The site on this head-tail adaptor protein from Sulfuricurvum sp. posed a mixed chemical problem. A long loop offered phenylalanine, methionine and leucine side chains beside a glycine-rich stretch of backbone, while neighbouring strands set hydrophobic residues among charged ones. A nanobody had to cover the greasy parts without leaving polar groups stranded. All structures and outcomes here came from a prediction model, and none was measured in an assay.

Target sequence: MRHKIEFVTIGEIRGAMGGVSEGETHFDDARAEIKPISGGERFMSNQLFAEATSQIRCRFVAGITRKHKIKFGTRTFDILDVQNKEEKSVELFIVAKEIL

Starting nanobody: EVQLAESGGGLVEPGGSLRLSCAASGRPVSDFIMGWGRQAPGKQRELVATIFPSGTTIYVDSVKGRFTISRDNAKNTVYLQMNSLKPEDTAVYYCNAARIRDGTLKPLSWGQGTQVTVSS

Backbone model:
């Protein structure tokens, strides 16, 4: 099942308009598969990953780093790790944690 | 391939503290999801603390507020600061390097372990 996600860049823009502009700047969009992370059978780690850690899989998007955030509807995710699957620049595997 | 060596274990009284070290070689620790697992006698190994490449940390409830995982990329070393130790923390502690594959944490390397004993 694939969902629309948005990659955003975070920065502050200070202007004469009476304050700080929270700088979620659009970076790119993708269709993504979102999957909860588990520790596997050999390893008692299900409690550790129950705290909303997910693997997000999408098309390759150049320039994605751990400084970006992911938006999915009203939900926001911190990027914990980004990997280019098999160095082929076809897919990204992202480990993310929801900001609650 | 990454090789891991733990140190810093020992015997400590309840309420005491220990700092475990995990020296890595072969690959940078920042390339991996690094963690500390422990195995008490008669029990399965459990992962209790994890640090992601981003620097974000997560812990199981039984150690939150008492244990702190940290990483020094320049020394290629991961630490576990253990405070307010309890007898139930007695275990062999293992350092782990892992990645996520198909939604599952896949351990790639474990150290040999270091014994922590908490007893009066």

Nanobody numbering ran sequentially along the chain. In the starting model, framework residues 44 to 47, Val60 and Trp110 met the target loop between Phe43 and Leu48. The binder's CDR2 lay over target Leu48, Phe49, Leu80 and Val95, and its CDR3 hydrogen-bonded to target Ser38. Each round edited the template, the best design up to that point.

Round 1 put tyrosine in place of Asp102 and serine in place of Thr104, both in CDR3. The pair was expected to leave the complex about as strong as before, and the template stayed. Old and new residues alike only grazed the target, near Lys35 and Gln55 for position 102 and Ser38 for position 104, which may explain the indifference. Some CDR2 packing on target Phe49 and Leu80 disappeared without evident cost.

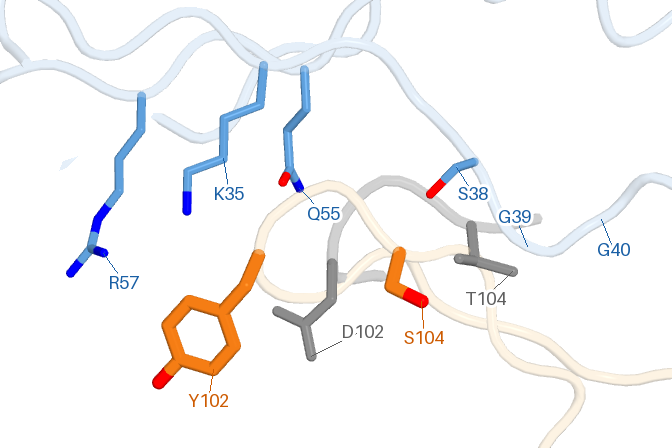
Tyrosine in place of Asp102 and serine in place of Thr104 near target Lys35, Ser38 and Gln55, with old side chains gray, new ones orange and target residues blue. The close-ups each come from a single predicted structure, whose polar contacts are dashed; the description keeps to bonds found in a majority of the models.

Round 2 put glutamine in place of Ser54 and serine in place of Thr56, in CDR2. This design was predicted to come out ahead, and became the template. Ser54 had hardly reached the target, whereas Gln54 lay against Arg66, Asp81 and Val82 and hydrogen-bonded with each. Ser56 kept the threonine's contact with target Leu80, adding hydrogen bonds to that residue's backbone and to Arg66. Both edits plausibly helped by supplying partners for a polar strand edge.

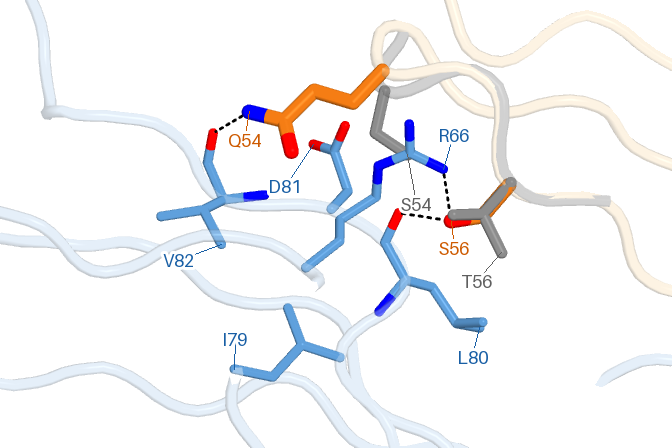
Glutamine in place of Ser54 and serine in place of Thr56 by target Arg66, Leu80, Asp81 and Val82, with the old binder overlaid on the new pose.

Round 3 tried tyrosine in place of Thr50 and glutamine in place of Ser56. I called the pair a heavy loser for predicted binding. The model could not place the binder reliably, so there were no new contacts to read. Thr50 had just skimmed target Leu48 and Phe49, and Ser56 had bonded to Arg66 and Leu80. Either larger side chain might have lacked room.

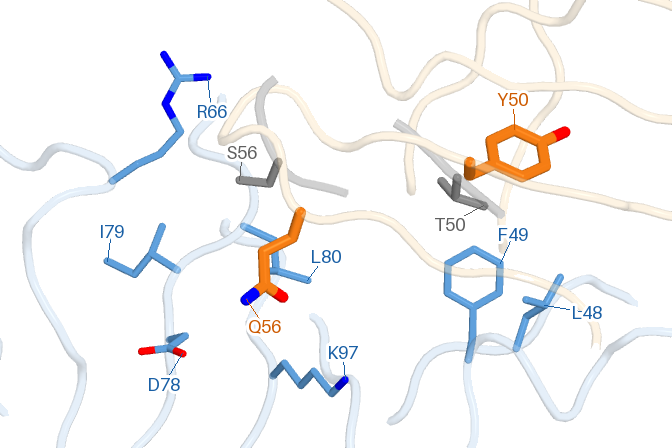
Tyrosine in place of Thr50 and glutamine in place of Ser56, with target Leu48, Phe49, Arg66 and Leu80.

Round 4 combined aspartate in place of Gln54, glutamate in place of Gly55 and methionine in place of Gly103. These were expected to weaken the complex greatly. No dependable binding geometry emerged. The edits removed the glutamine that reached target Val82 and put acids near target Asp81, a possible repulsion despite nearby Arg66. Methionine also added bulk where the glycine's backbone had bonded to target Ser38 and Gln55.

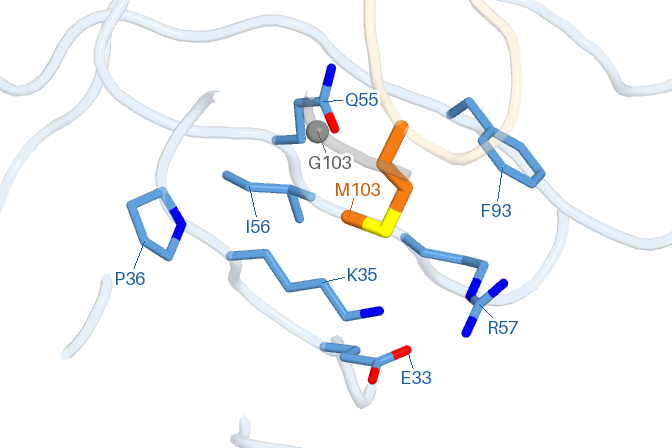
Methionine in place of Gly103 among target Lys35, Pro36 and Gln55.

Round 5 brought lysine in place of Phe52 and leucine in place of Ser56. By prediction, it fell far behind the template. Its docking was too uncertain to inspect. Phe52 had rested on target Phe49, Leu80, Asp81 and Val95, a mostly hydrophobic bed likely to suit a charged amine poorly. Leucine, meanwhile, had no hydroxyl to continue the serine's hydrogen bonding.

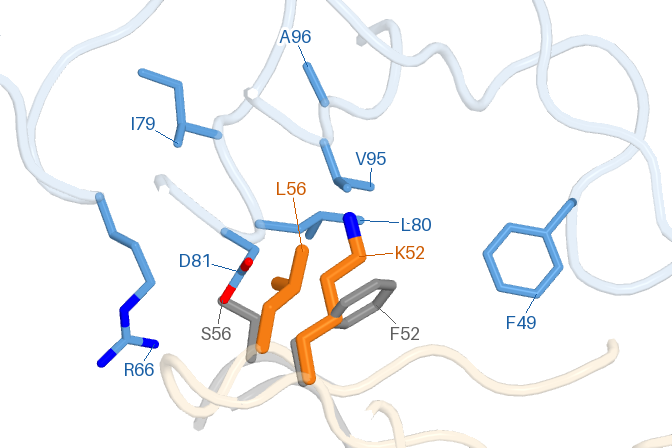
Lysine in place of Phe52 and leucine in place of Ser56, overlaid on the earlier pose near target Phe49, Arg66, Leu80 and Val95.

Round 6 used valine in place of Phe52, glutamine in place of Gly55 and leucine in place of Thr104. I counted this a large predicted loss. The binder found no convincing position. Gly55 and Thr104 had been marginal to the interface, near target Arg66 and Ser38 respectively, so I suspected that valine was too short to span the phenylalanine's patch. Losing the glycine's flexibility could also have mattered.

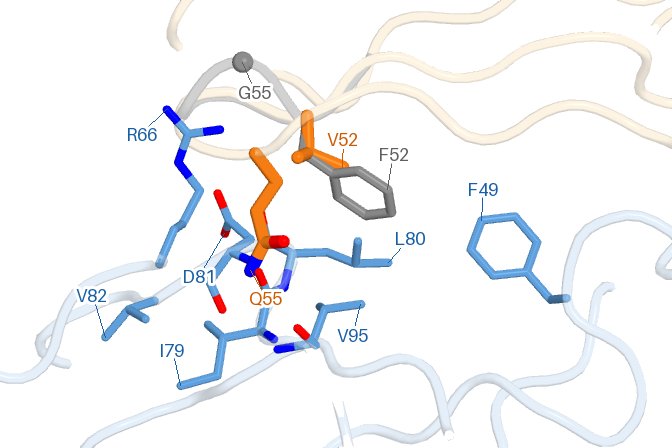
Valine in place of Phe52 and glutamine in place of Gly55, overlaid on the earlier pose by target Phe49, Arg66, Leu80 and Val95.

Round 7 placed tyrosine in place of Asp102 and valine in place of Gly103. The expectation was a much weaker complex. No trustworthy arrangement appeared. Since Tyr102 had been tolerated in round 1, valine was the likelier cause. Its branched side chain may have crowded the close approach that let the binder's backbone bond to target Ser38 and Gln55.

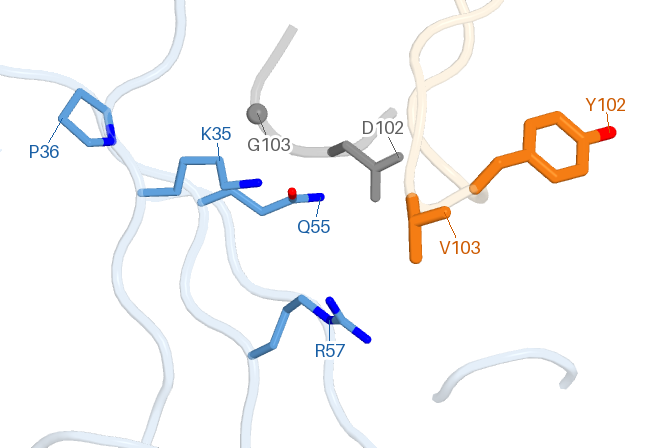
Tyrosine in place of Asp102 and valine in place of Gly103, overlaid on the earlier pose beside target Lys35, Pro36 and Gln55.

Round 8 had glycine in place of Phe52 and arginine in place of Ser56. If tested, it was predicted to trail the template by a long way. The model left its placement unresolved. Glycine took away the ring covering target Leu80 and Val95, while arginine brought a long, positive side chain next to target Arg66. Either could have been enough.

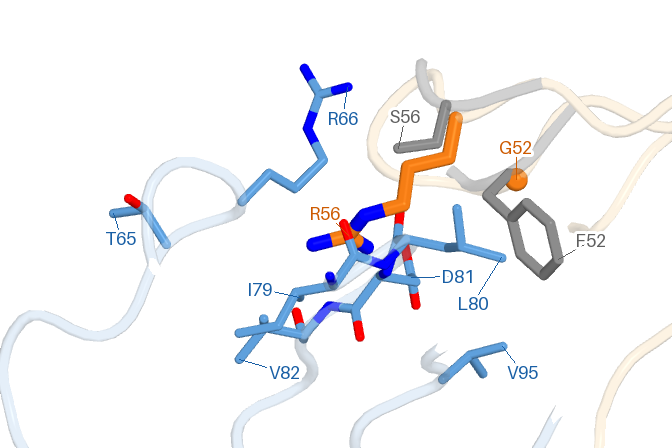
Glycine in place of Phe52 and arginine in place of Ser56, overlaid on the earlier pose near target Arg66, Leu80 and Val95.

Round 9 paired leucine in place of Thr50 with glycine in place of Leu105. I judged it a clear and large loser for modelled binding. It yielded no credible complex. Leu105 had leaned on target Phe49 while pairing its backbone with Ser38. Glycine could in principle keep that hydrogen bond, but it offered no packing and probably loosened CDR3. The effect of Leu50 could not be separated out.

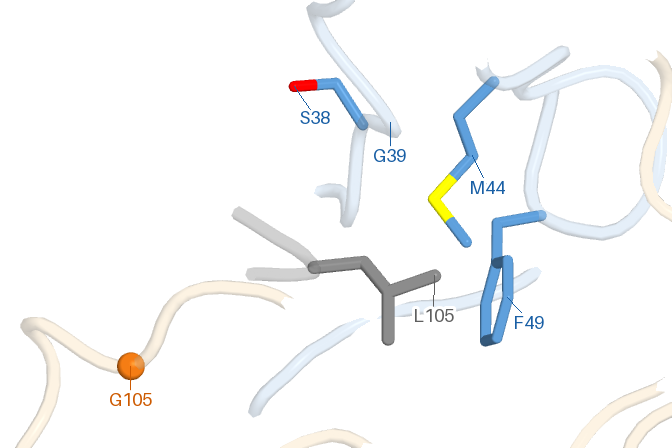
Glycine in place of Leu105, overlaid on the earlier pose with target Ser38, Gly39, Met44 and Phe49.

Round 10 introduced leucine in place of Ile58 and alanine in place of Gly103. Together they were expected to strengthen the complex, and this became the template. Ala103 kept the backbone bonds to target Ser38 and Gln55 and added contact with Lys35, suggesting room for a methyl group. Leu58 stayed on target Phe49 and Leu80 but left Leu48. Elsewhere, binder Leu47 gained a backbone bond with target Met44 and binder Thr50 met Phe49, though binder Pro53 and Ile100 lost some packing. Neither edit could claim the gain alone.

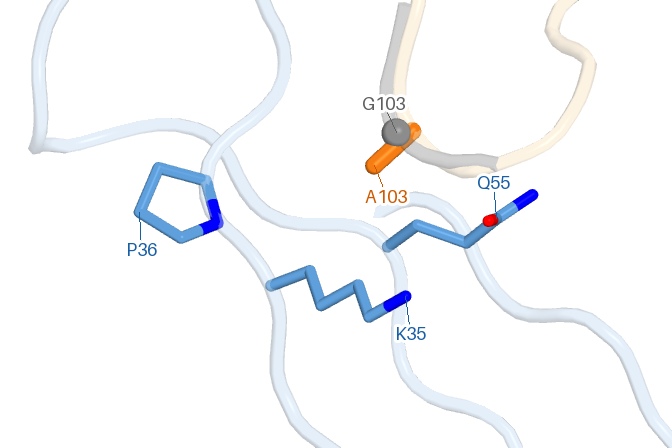
Alanine in place of Gly103 next to target Lys35, Pro36 and Gln55.

Round 11 tried tyrosine in place of Leu58 and valine in place of Ala103. The design was predicted to land well behind the template, by a large margin. Its orientation on the target was unreliable. This echoed round 7, supporting the idea that the space beside target Lys35 held a methyl but no branch. Tyrosine might also have overfilled the leucine's spot on target Phe49 and Leu80.

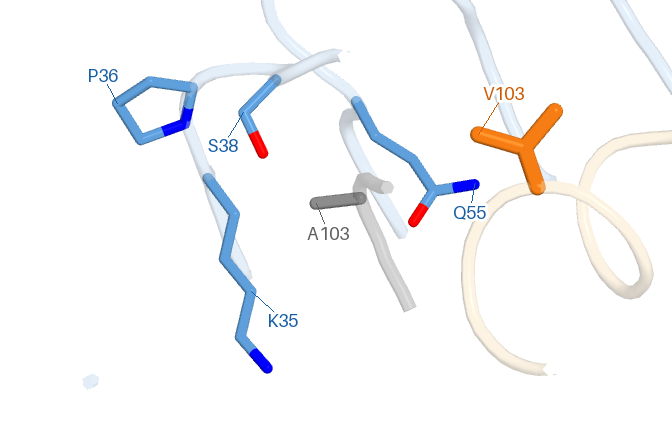
Valine in place of Ala103, overlaid on the earlier pose by target Lys35, Pro36, Ser38 and Gln55.

Round 12 put valine in place of Ser56 and valine in place of Ile100. I called it a loser for predicted binding, and the template stayed. Val56 still touched target Leu80 but lost the serine's hydrogen bonds to it and to Arg66. Neighbouring CDR2 bonds rearranged, and binder Leu47 lost its bond to target Met44. Val100 added target Gln55 and Val95 to the isoleucine's contact with Ile37, so the missing hydroxyl seemed the better explanation.

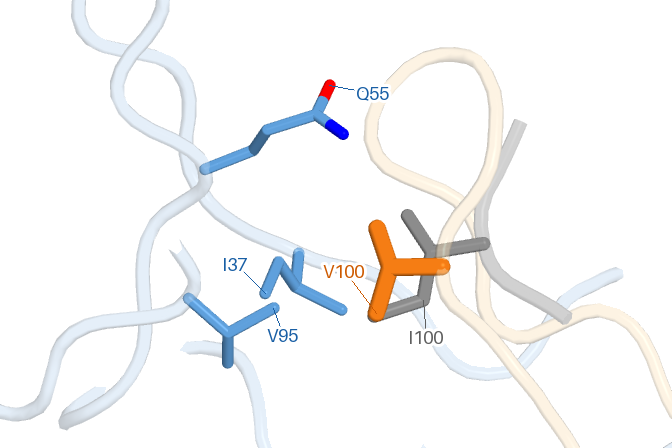
Valine in place of Ile100 with target Ile37, Gln55 and Val95.

Round 13 brought isoleucine in place of Phe52 and leucine in place of Ile100. These were expected to weaken the complex severely. The model settled on no firm binding mode. Both edits preserved hydrophobicity, which pointed to shape: isoleucine could hardly mimic a flat ring across target Phe49, Leu80 and Val95, and leucine may have fitted differently against target Ile37.

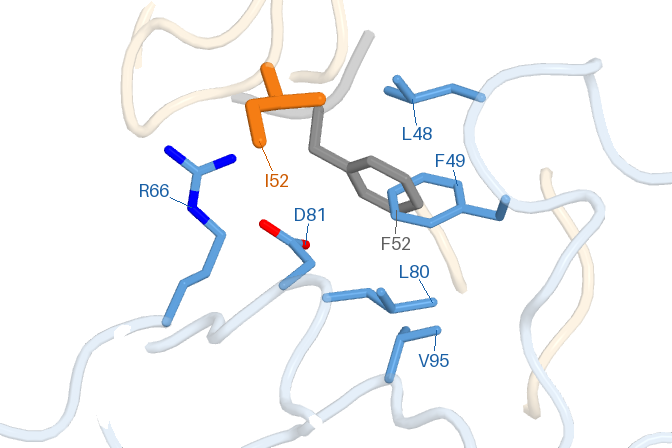
Isoleucine in place of Phe52 among target Phe49, Leu80, Asp81 and Val95.

Round 14 used histidine in place of Leu58 and phenylalanine in place of Tyr59. The prediction put it far below the template. No usable docking resulted. Tyr59 had only brushed target Leu48, so suspicion fell on histidine, a polar ring where leucine had packed against target Phe49 and Leu80.

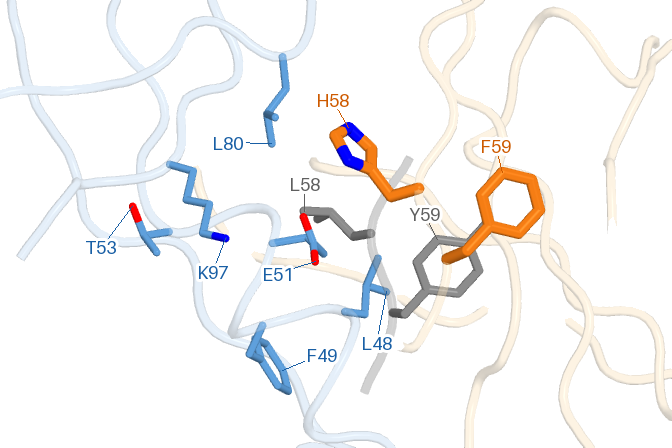
Histidine in place of Leu58 and phenylalanine in place of Tyr59 near target Leu48, Phe49 and Leu80.

Round 15 combined serine in place of Gln54, glycine in place of Ala103 and isoleucine in place of Pro107. I marked it a predicted loser. Ser54 retained bonds to target Arg66 and Asp81 and found the Leu80 backbone, but no longer reached Val82. Gly103 gave up target Lys35, and binder Thr50 and Phe52 came off target Phe49. Ile107 packed on target Phe43 as proline had, so the two reversions looked the likelier cost.

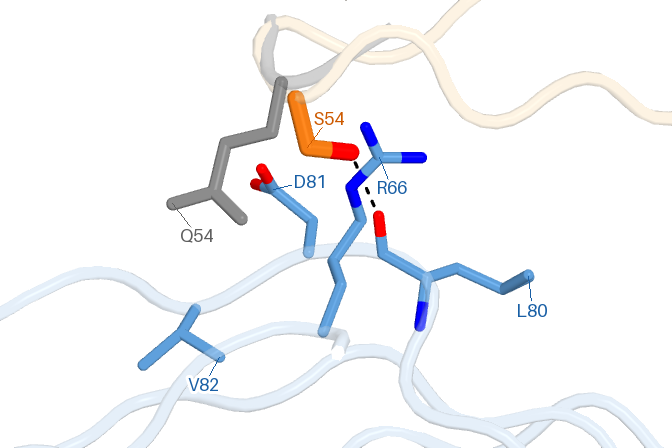
Serine in place of Gln54 beside target Arg66, Leu80, Asp81 and Val82.

Round 16 made its edits in CDR3: aspartate in place of Arg101, phenylalanine in place of Leu105 and isoleucine in place of Pro107. They were expected to strengthen the complex, and the design became the template. Phe105 kept target Phe49 and the Ser38 backbone bond, let go of Phe43, and added a backbone bond to Gly40. Ile107 covered target Phe43 and extended to Glu41, while binder Thr50 lost Phe49. A closer fit along the target loop was a plausible cause. Neither residue at position 101 made a lasting contact, leaving its role unexplained.

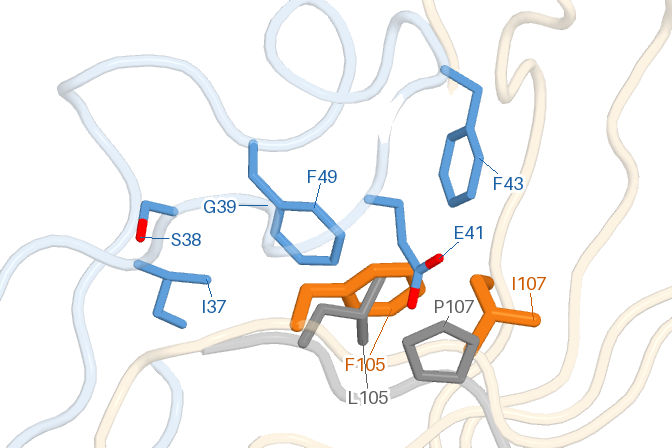
Phenylalanine in place of Leu105 and isoleucine in place of Pro107 along target Ser38, Glu41, Phe43 and Phe49.

Round 17 tried tyrosine in place of Phe52 and proline in place of Phe105. This was predicted to finish far behind the template. Pro105 packed on target Ile37, Met44 and Phe49, but the backbone bonds to Ser38 and Gly40 vanished, consistent with proline's rigid ring and missing amide hydrogen. Tyr52 kept target Leu80 and touched target Ala52, but lost Asp81 and Val95. The framework's backbone bonds to target Met44 also broke, and new contacts elsewhere apparently did not compensate.

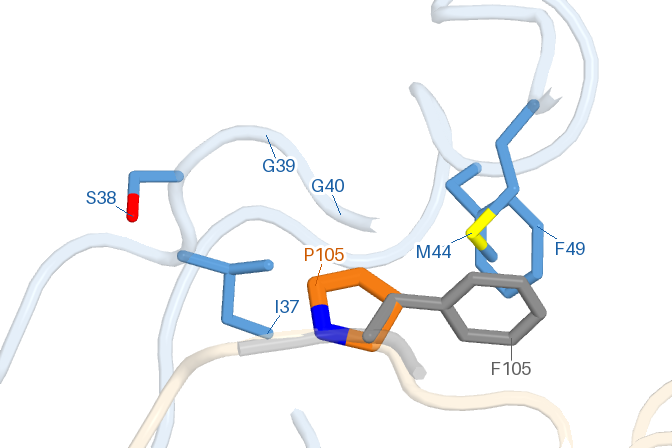
Proline in place of Phe105 with target Ile37, Ser38, Gly40, Met44 and Phe49.

Round 18 put aspartate in place of Ser56 and serine in place of Asp102. I called the pair a loser for predicted binding. Asp56 formed a salt bridge with target Arg66 but gave up the serine's bond to the Leu80 backbone, and binder Gln54 lost its bond to target Asp81. Ser102 forfeited the salt bridge that Asp102 made with target Lys35 in this template. The new ion pair seemingly did not repay those losses.

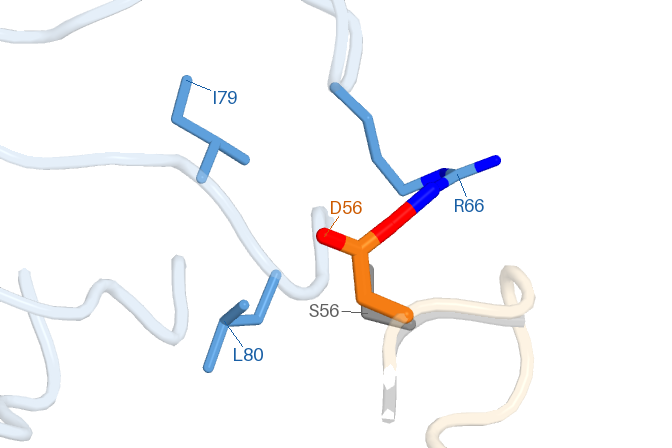
Aspartate in place of Ser56 beside target Arg66, Ile79 and Leu80.

The best design overall was that of round 16, carrying Gln54, Ser56, Leu58, Asp101, Ala103, Phe105 and Ile107. It was predicted to bind far better than the start, although the modelled interface was only moderately confident.

Final nanobody: EVQLAESGGGLVEPGGSLRLSCAASGRPVSDFIMGWGRQAPGKQRELVATIFPQGSTLYVDSVKGRFTISRDNAKNTVYLQMNSLKPEDTAVYYCNAARIDDATFKILSWGQGTQVTVSS

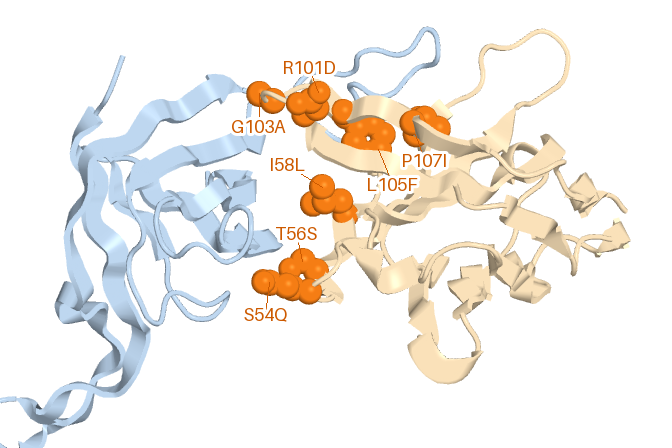
The whole final complex, with the target pale blue, the binder pale orange and side chains that differ from the start as orange spheres.

Because edits always came in groups, the preferences at single positions remained inferences. In CDR2, the predictions favored phenylalanine at 52 over target Leu80 and Val95, and leucine at 58 over Leu48, Phe49 and Leu80. Beside that hydrophobic pair they favored neutral hydrogen-bonders: glutamine at 54, long enough to reach target Val82, and a small serine at 56 for Arg66 and the Leu80 backbone.

In CDR3, they favored alanine at 103 and phenylalanine at 105, with backbones free to pair with target Ser38 and Gly40. Isoleucines at 100 and 107 covered target Ile37 and Phe43, and aspartate at 102 paired with Lys35. The unedited framework completed the interface through backbone bonds from Arg45 and Leu47 to target Met44 and packing on Phe43 and Leu48.

The predictions argued against every tested replacement of Phe52, anything larger than alanine at 103, bulky, charged or purely hydrophobic residues at 56, polar rings at 58, and glycine or proline at 105. Overall, they favored closely fitted hydrophobic side chains that left the hydrogen bonds to the target's backbone intact.